Designing a Helical Minibinder Against a DUF4178 Protein

Our target was a DUF4178 domain-containing protein, or possibly a single domain of it. The site lay across several of its strands and their adjoining loops.

The target's sequence was: MNPGKVLPGEIVLAERGGWQVVADSETVYVLNLSGTRWDIGWLYGNPCGALVTADENYVVVVGCGVLVADLTCFGEEVAPGETWAQTPAVHLLASPGEHWFFEGVYEGSSPGAVQVVADLGGEHAGVYELVLSTLALVPRWRERW

We began with this 77-residue minibinder: SYEIEEVIKEEGKQVAEKYIDENGLKGEDDLDEVMEHSYDIAEKGAEEYKKRTGKKLALRAFRAAVAAAFVIILNNR

Co-folded model of the target and the binder:
């Protein structure tokens, strides 16, 4: 039985291998092949993009901020039904309170990184590589005045 | 949704690749110049997609996809 599969009204943001990333408005869930669901948090204004990394070790979700989930912890160290604020495997970074707004997430130069695009009309306008081992946002191009 | 986002990503990659090839761009030293025009390049690409398919791409998402593609391709050359 896979009762935790995509529910009516949910939007699939990404899928790869044995993982799906779905949204119910602002709330983000990660699903495995068994239909087990992990609530990894929420992004103000609804998420606009997500990516499961090629090595299937991470989920990255972007919007008003960035959510990163370490999939290697799910099942043994992170129980289903826990909120993102209560799991060490989930990180929120680049907050909207610091005016980080992202328009998309894409494959990086390696499986250990992704590229994220900050609003090209905004304060942080640019293309950044998010290094998943350190959670560092490394500018790859930044709009200048 | 997911299918639309994949089309935006793939079309953005194709637009960037075509522009790079047609203009003889070499690598990351070309980024500042091409990114100065990336909005216009994306807008033209979206108009061509609409002519070809009758469908409208979400322009903000498409500009982001084109920008990301330029950075990845030119940084890896």
């Amino acid at each position: 039985m896979n009762p935790g599969k995509v529910l009516p009204g949910e939007i699939v943001l990404a899928e790869r291998g044995g993982w799906q990333v779905v949204a119910d408005s602002e709330t983000v869930y990660v699903l495995n092949l068994s239909g087990t669901r992990w609530d990894i948090g929420w992004l103000y204004g609804n998420p606009c993009g997500a990516l499961v990394t090629a090595d299937e070790n991470y989920v990255v979700v972007v919007g008003c901020g960035v959510l990163v989930a370490d999939l290697t912890c799910f099942g043994e160290e992170v129980a289903p039904g826990e909120t993102w604020a209560q799991t060490p495997a989930v990180h929120l970074l680049a907050s909207p309170g610091e005016h980080w707004f992202f328009e998309g997430v894409y494959e990086g130069s390696s499986p250990g990184a992704v590229q994220v695009v900050a609003d090209l009309g905004g304060e942080h306008a640019g293309v950044y590589e998010l290094v998943l081992s350190t959670l560092a946002l490394v500018p790859r191009w930044r709009e200048r005045w | 949704s997911y299918e639309i986002e994949e089309v935006i990503k793939e079309e953005g990659k194709q637009v960037a690749e075509k522009y790079i090839d047609e203009n003889g761009l070499k690598g990351e030293d070309d980024l500042d110049e091409v990114m100065e025009h990336s909005y216009d390049i994306a807008e033209k690409g979206a108009e061509e997609y609409k002519k070809r398919t009758g469908k409208k791409l979400a322009l903000r998402a498409f500009r982001a996809a084109v920008a990301a593609a330029f950075v990845i391709i030119l940084n890896n050359r």

Every structure and outcome here was computed rather than measured, so the predicted effects on binding may be mistaken.

In the starting model, the binder's first helix reached target V12 through Y2 and target Y106 through K9. Its second helix met target L120 and W141, and its third ran past target E103, Y106, V117 and V127. A script chose edits to the binder, and each trial was compared with the incumbent, the best design up to that point.

1. We started with D32F in helix 2 and A68D in helix 3. The aspartate had hydrogen-bonded to target W141, and the alanine had rested against target Y106. The variant was far inferior by the score and could not be placed reliably. Burying a charge or losing the hydrogen bond might have been responsible.

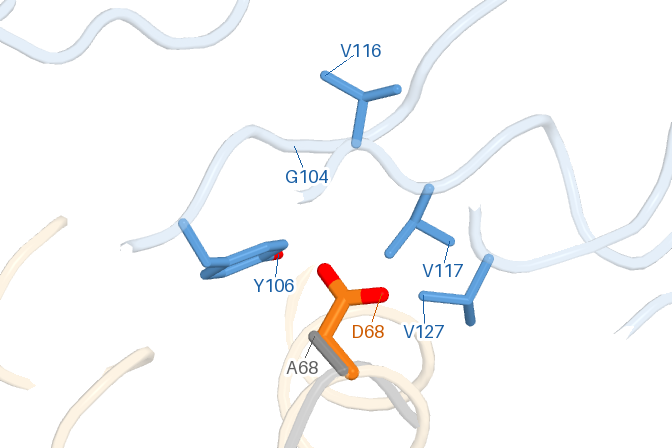
A68D overlaid on the earlier pose, with the old side chain gray, the new one orange, and target residues including Y106 and V117 blue. The close-ups each come from a single predicted structure, whose polar contacts are dashed; the text counts only contacts that most of the models share.

2. A67S changed a helix 3 alanine that only grazed target L120 and V127. By the score, this proved far inferior. No dependable binding arrangement emerged, which suggested that even a small hydroxyl was unwelcome beside those nonpolar side chains.

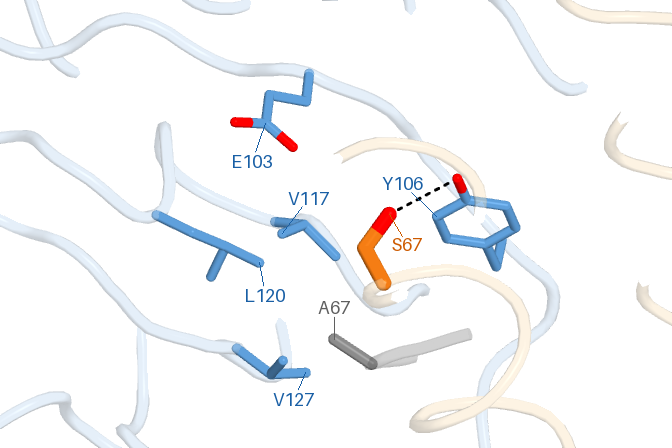
A67S with target V117, L120 and V127.

3. Next came D32P, M35G and A65L. Binder D32 and M35 had both engaged target W141, while A65, in helix 3, had lain against target Y106 and hydrogen-bonded to it through its own backbone. The result was far inferior, with no trustworthy placement. Proline and glycine may have destabilized helix 2, or leucine may have crowded the tyrosine.

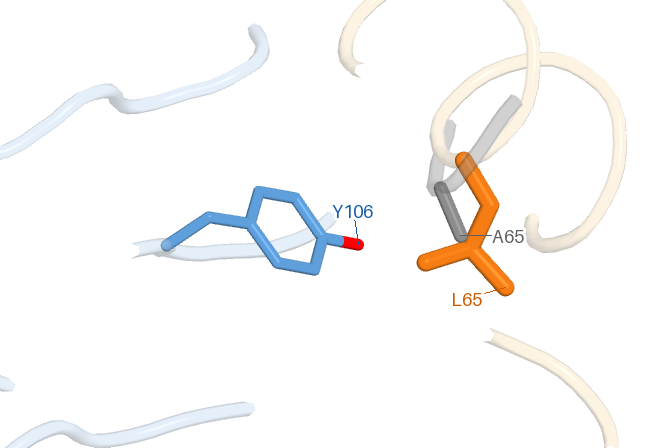
A65L beside target Y106.

4. N75Q lengthened a side chain at the end of helix 3 that had scarcely reached target R140. It was superior by the score and became the incumbent. Glutamine lay against that arginine and hydrogen-bonded to its backbone, while binder I72 gained contact with target G108. The extra methylene probably brought the amide within reach.

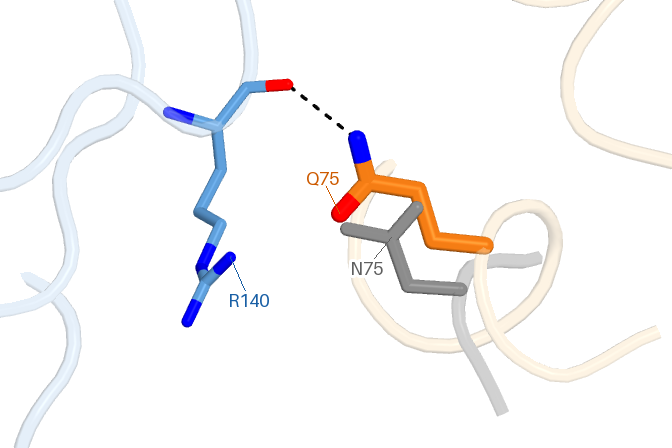
N75Q beside target R140.

5. R60K, A61R and V71L all fell in helix 3. In the incumbent's model, R60 had brushed target E103, A61 had brushed target Y106, and V71 had pressed against target V127 and R140. The combination was inferior. Lysine formed salt bridges with target E103 and D119, arginine bonded to target C48's backbone, and leucine added target Q115. However, binder D32 and Q75 lost their hydrogen bonds, perhaps because added bulk shifted the binder.

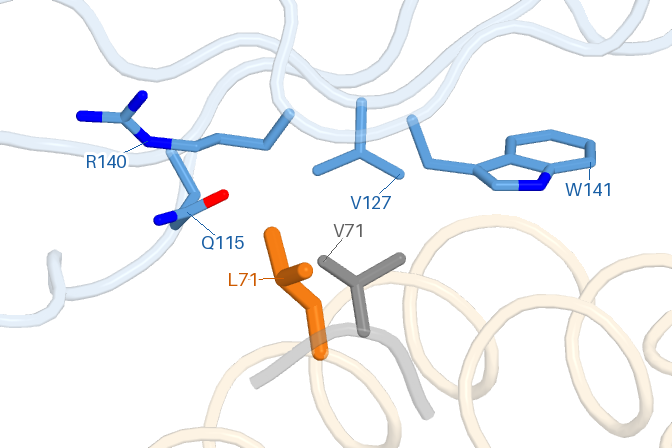
V71L among target Q115, V127 and R140.

6. This trial combined L31M and Y39M in helix 2 with A68T. L31 had touched target W141, Y39 had touched and hydrogen-bonded to target L120, and A68 had met target Y106 while its backbone bonded to target Q115. The score rated the variant far inferior. All three kept their packing partners, and threonine bonded to Q115, but the bond to L120 disappeared. That loss, or crowding by the branched threonine, could have contributed.

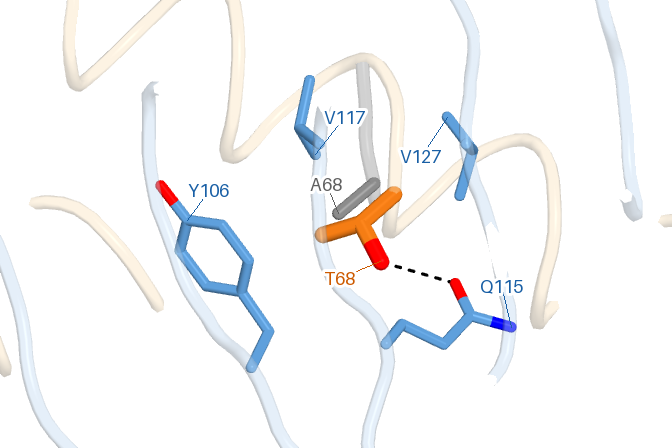
A68T with target Y106, Q115 and V117.

7. M35R, A64W and A68L followed. The methionine had leaned on target W141, A64 in helix 3 had nestled among target E103, Y106 and V117, and A68 had met target Y106 and Q115. This design came out far inferior, and its position on the target was uncertain. Plausibly, large replacements for the alanines held the helix away from the strands.

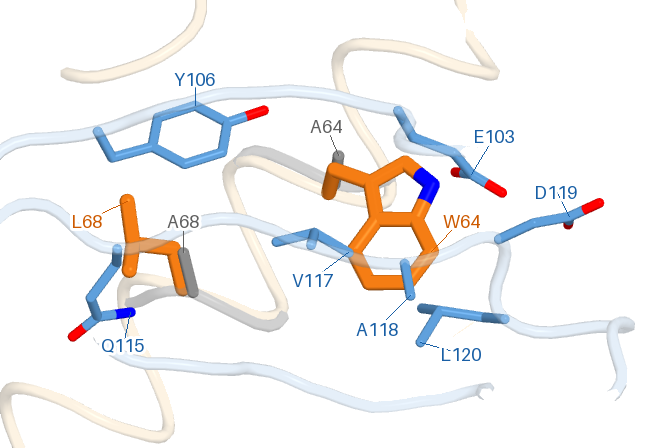
A64W and A68L overlaid on the earlier pose, with target E103, Y106 and V117.

8. E5L in helix 1, V34P in helix 2 and K56S in a loop replaced residues with no consistent target contact. Together they were superior by the score, and all were carried forward. Only the leucine found a partner, target L13, making that hydrophobic contact the likeliest, though unproven, explanation. Meanwhile, binder R63 took over from binder Y39 against target L120.

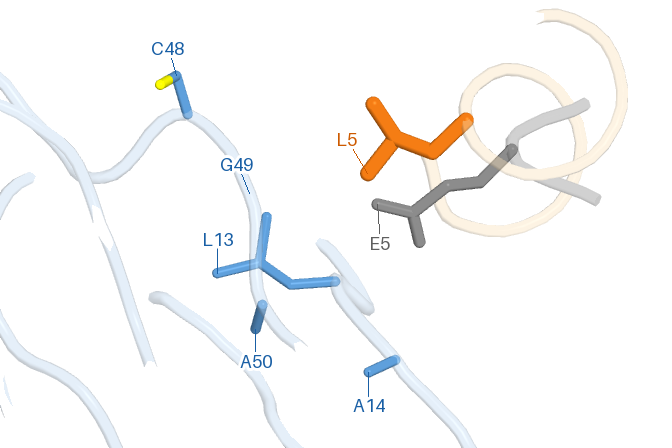
E5L near target L13 and A14.

9. R60K was then tried alone, where arginine now formed salt bridges with target E103 and D119. The score was essentially unchanged, so the incumbent stayed. Lysine kept the bridge to D119 and lay against E103, suggesting that either positive side chain could serve.

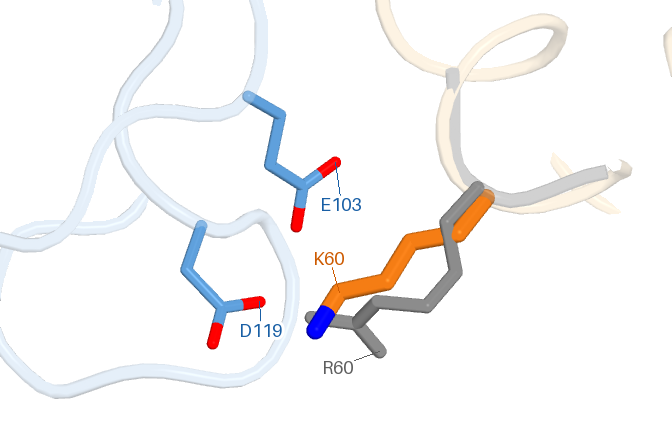
R60K with target E103 and D119.

10. In helix 3, R63L replaced the arginine resting on target L120, and Q75N shortened the glutamine bonded to target R140. The pair was inferior by the score. Leucine preserved the L120 contact, but asparagine lost the hydrogen bond and hardly reached R140. As in trial 4, the amide's reach seemed to matter.

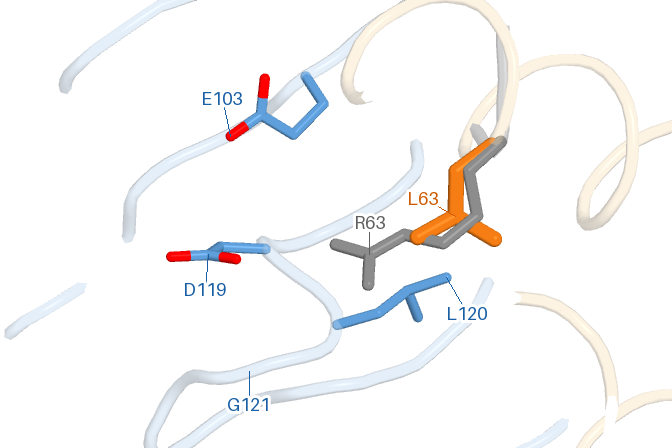
R63L near target D119 and L120.

11. E36D altered a helix 2 glutamate with no regular target partner, and I72L altered a helix 3 isoleucine lying against target S109 and Q115. This variant was superior, and both edits entered the incumbent. Aspartate lightly touched target W141 and R144, while leucine kept isoleucine's partners. Such small differences did not clearly explain the gain.

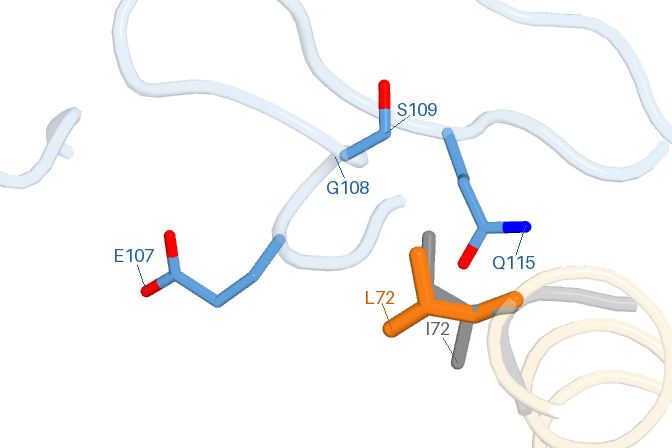
I72L with target G108, S109 and Q115.

12. D32W, R60N and N76M came together. D32 had held a hydrogen bond to target W141 and a salt bridge to target R144, R60 had paired with target D119, and N76, in the terminal loop, had skimmed target S109. By the score, the outcome was inferior. Tryptophan lay against W141 and R144, and methionine against S109, while asparagine only grazed target E103. The new packing apparently failed to repay the lost salt bridges.

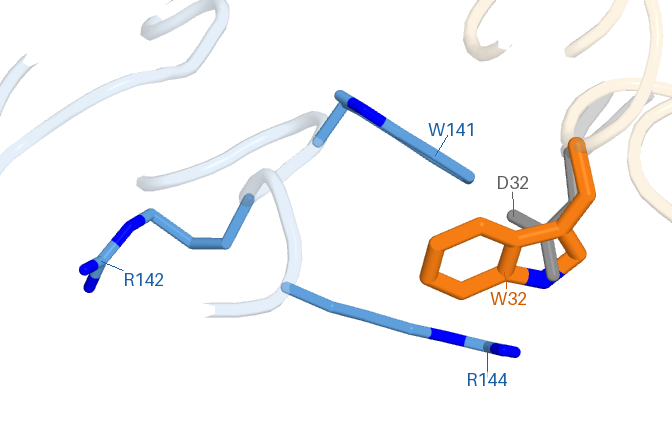
D32W beside target W141 and R144.

13. A68V and V71A exchanged side chains along helix 3, where A68 had met target Y106 and Q115, and V71 had met target V127 and R140. The swap was far inferior. Valine touched both of the old alanine's partners without the backbone hydrogen bond, and the new alanine retained only V127. Even distant binder Y2 and L5 lost interactions, hinting that the whole binder had shifted.

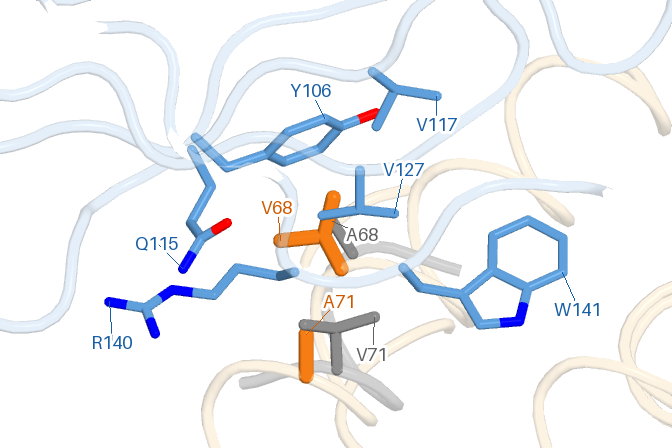
A68V and V71A with target Y106, Q115, V127 and R140.

14. The next edits were E3I, D32V and R60E. E3, in helix 1, had lacked a lasting target contact, whereas D32 had engaged target W141 and R144, and R60 target D119. The design was far inferior by the score and yielded no convincing complex. Removing both charge pairings while putting glutamate near acidic target residues was a likely cause.

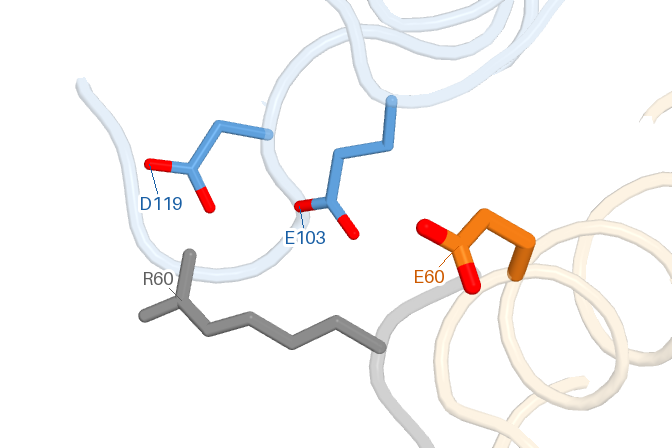
R60E overlaid on the earlier pose, with target E103 and D119.

15. A61N and A68F enlarged two helix 3 alanines, the first just brushing target Y106, the second seated against it and bonded to target Q115. This pair scored as far inferior. Asparagine bonded to the backbones of target C48 and E103, and phenylalanine contacted Y106 and Q115. Although binder Y39 regained contacts, binder R60 lost its salt bridge, and binder R63 and A65 lost packing. The ring may have wedged the helix out of position.

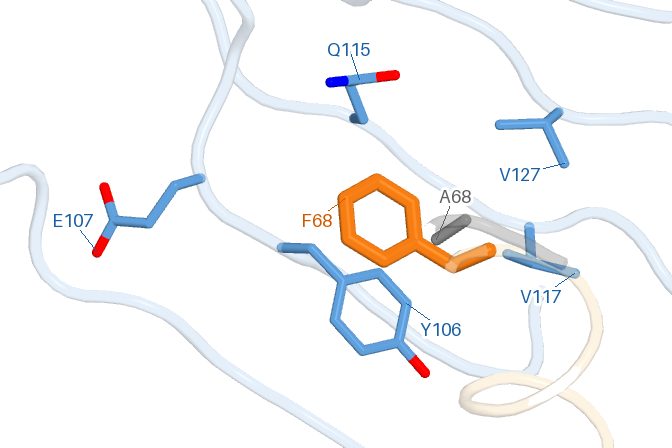
A68F among target Y106, Q115 and V117.

16. E3R reversed the charge of a residue with no settled target partner, and A68S added a hydroxyl beside target Y106 and Q115. The variant was about level by the score, and neither edit was kept. Serine preserved alanine's contacts and added a side-chain hydrogen bond to Q115. Presumably it was small enough to fit.

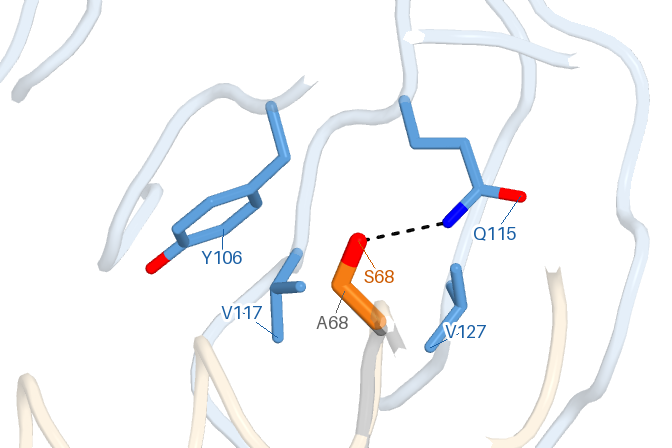
A68S with target Y106 and Q115.

17. A67Y and N76G replaced residues in light contact, the alanine with target L120 and V127, the asparagine with target S109. The result was inferior to the incumbent. Tyrosine packed against target L120, V127 and W141, while glycine had no stable partner. The contacts alone did not explain this, though tyrosine's bulk or hydroxyl may have fitted poorly.

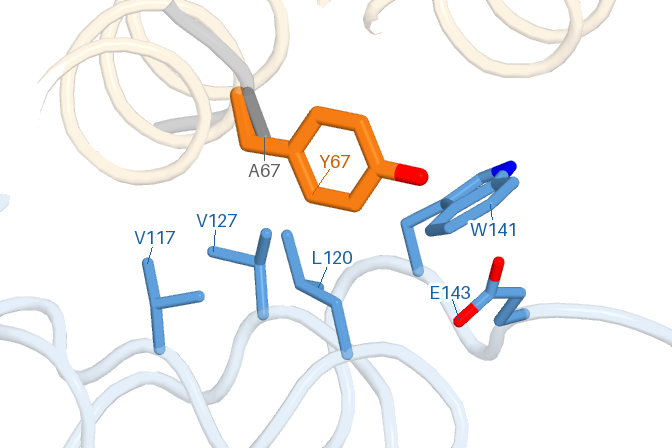
A67Y among target L120, V127 and W141.

The best design overall came from trial 11 and carried E5L, V34P, E36D, K56S, I72L and N75Q. It was far superior to the start by the score, and its interface was predicted with confidence.

Its sequence was: SYEILEVIKEEGKQVAEKYIDENGLKGEDDLDEPMDHSYDIAEKGAEEYKKRTGKSLALRAFRAAVAAAFVLILQNR

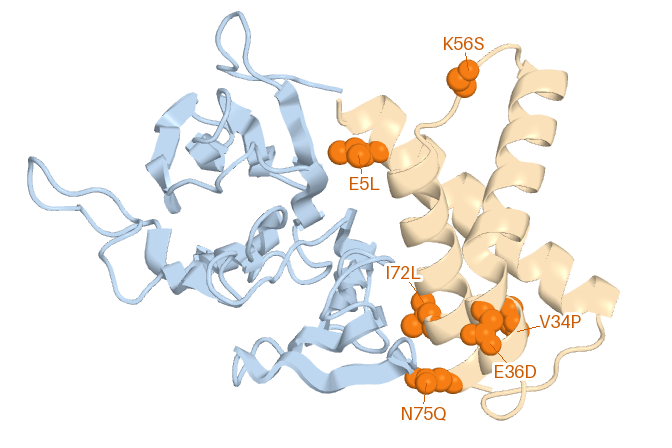
The final complex, with the target pale blue, the binder pale orange, and side chains changed from the start as orange spheres.

So what did this target want? The predictions favored small side chains where helix 3 crossed target Y106 and V117, with alanines at binder positions 64, 65, 67 and 68. Serine was tolerated at 68 but very costly at 67. Every variant with something larger than serine at 68 was far inferior, although each carried other edits.

Around that center, the favored design placed nonpolar side chains: binder L5 on target L13, L31 and M35 on target W141, V71 on target V127, and L72 by target S109 and Q115. Polar anchors completed the modelled interface: binder Y2's backbone bonded to target V12, an aspartate at 32 engaged target W141 and R144, a positive residue at 60 paired with target D119, and glutamine at 75 reached target R140's backbone. The predictions argued against crowding the alanine face, shortening that glutamine, or trading the salt bridges for extra packing.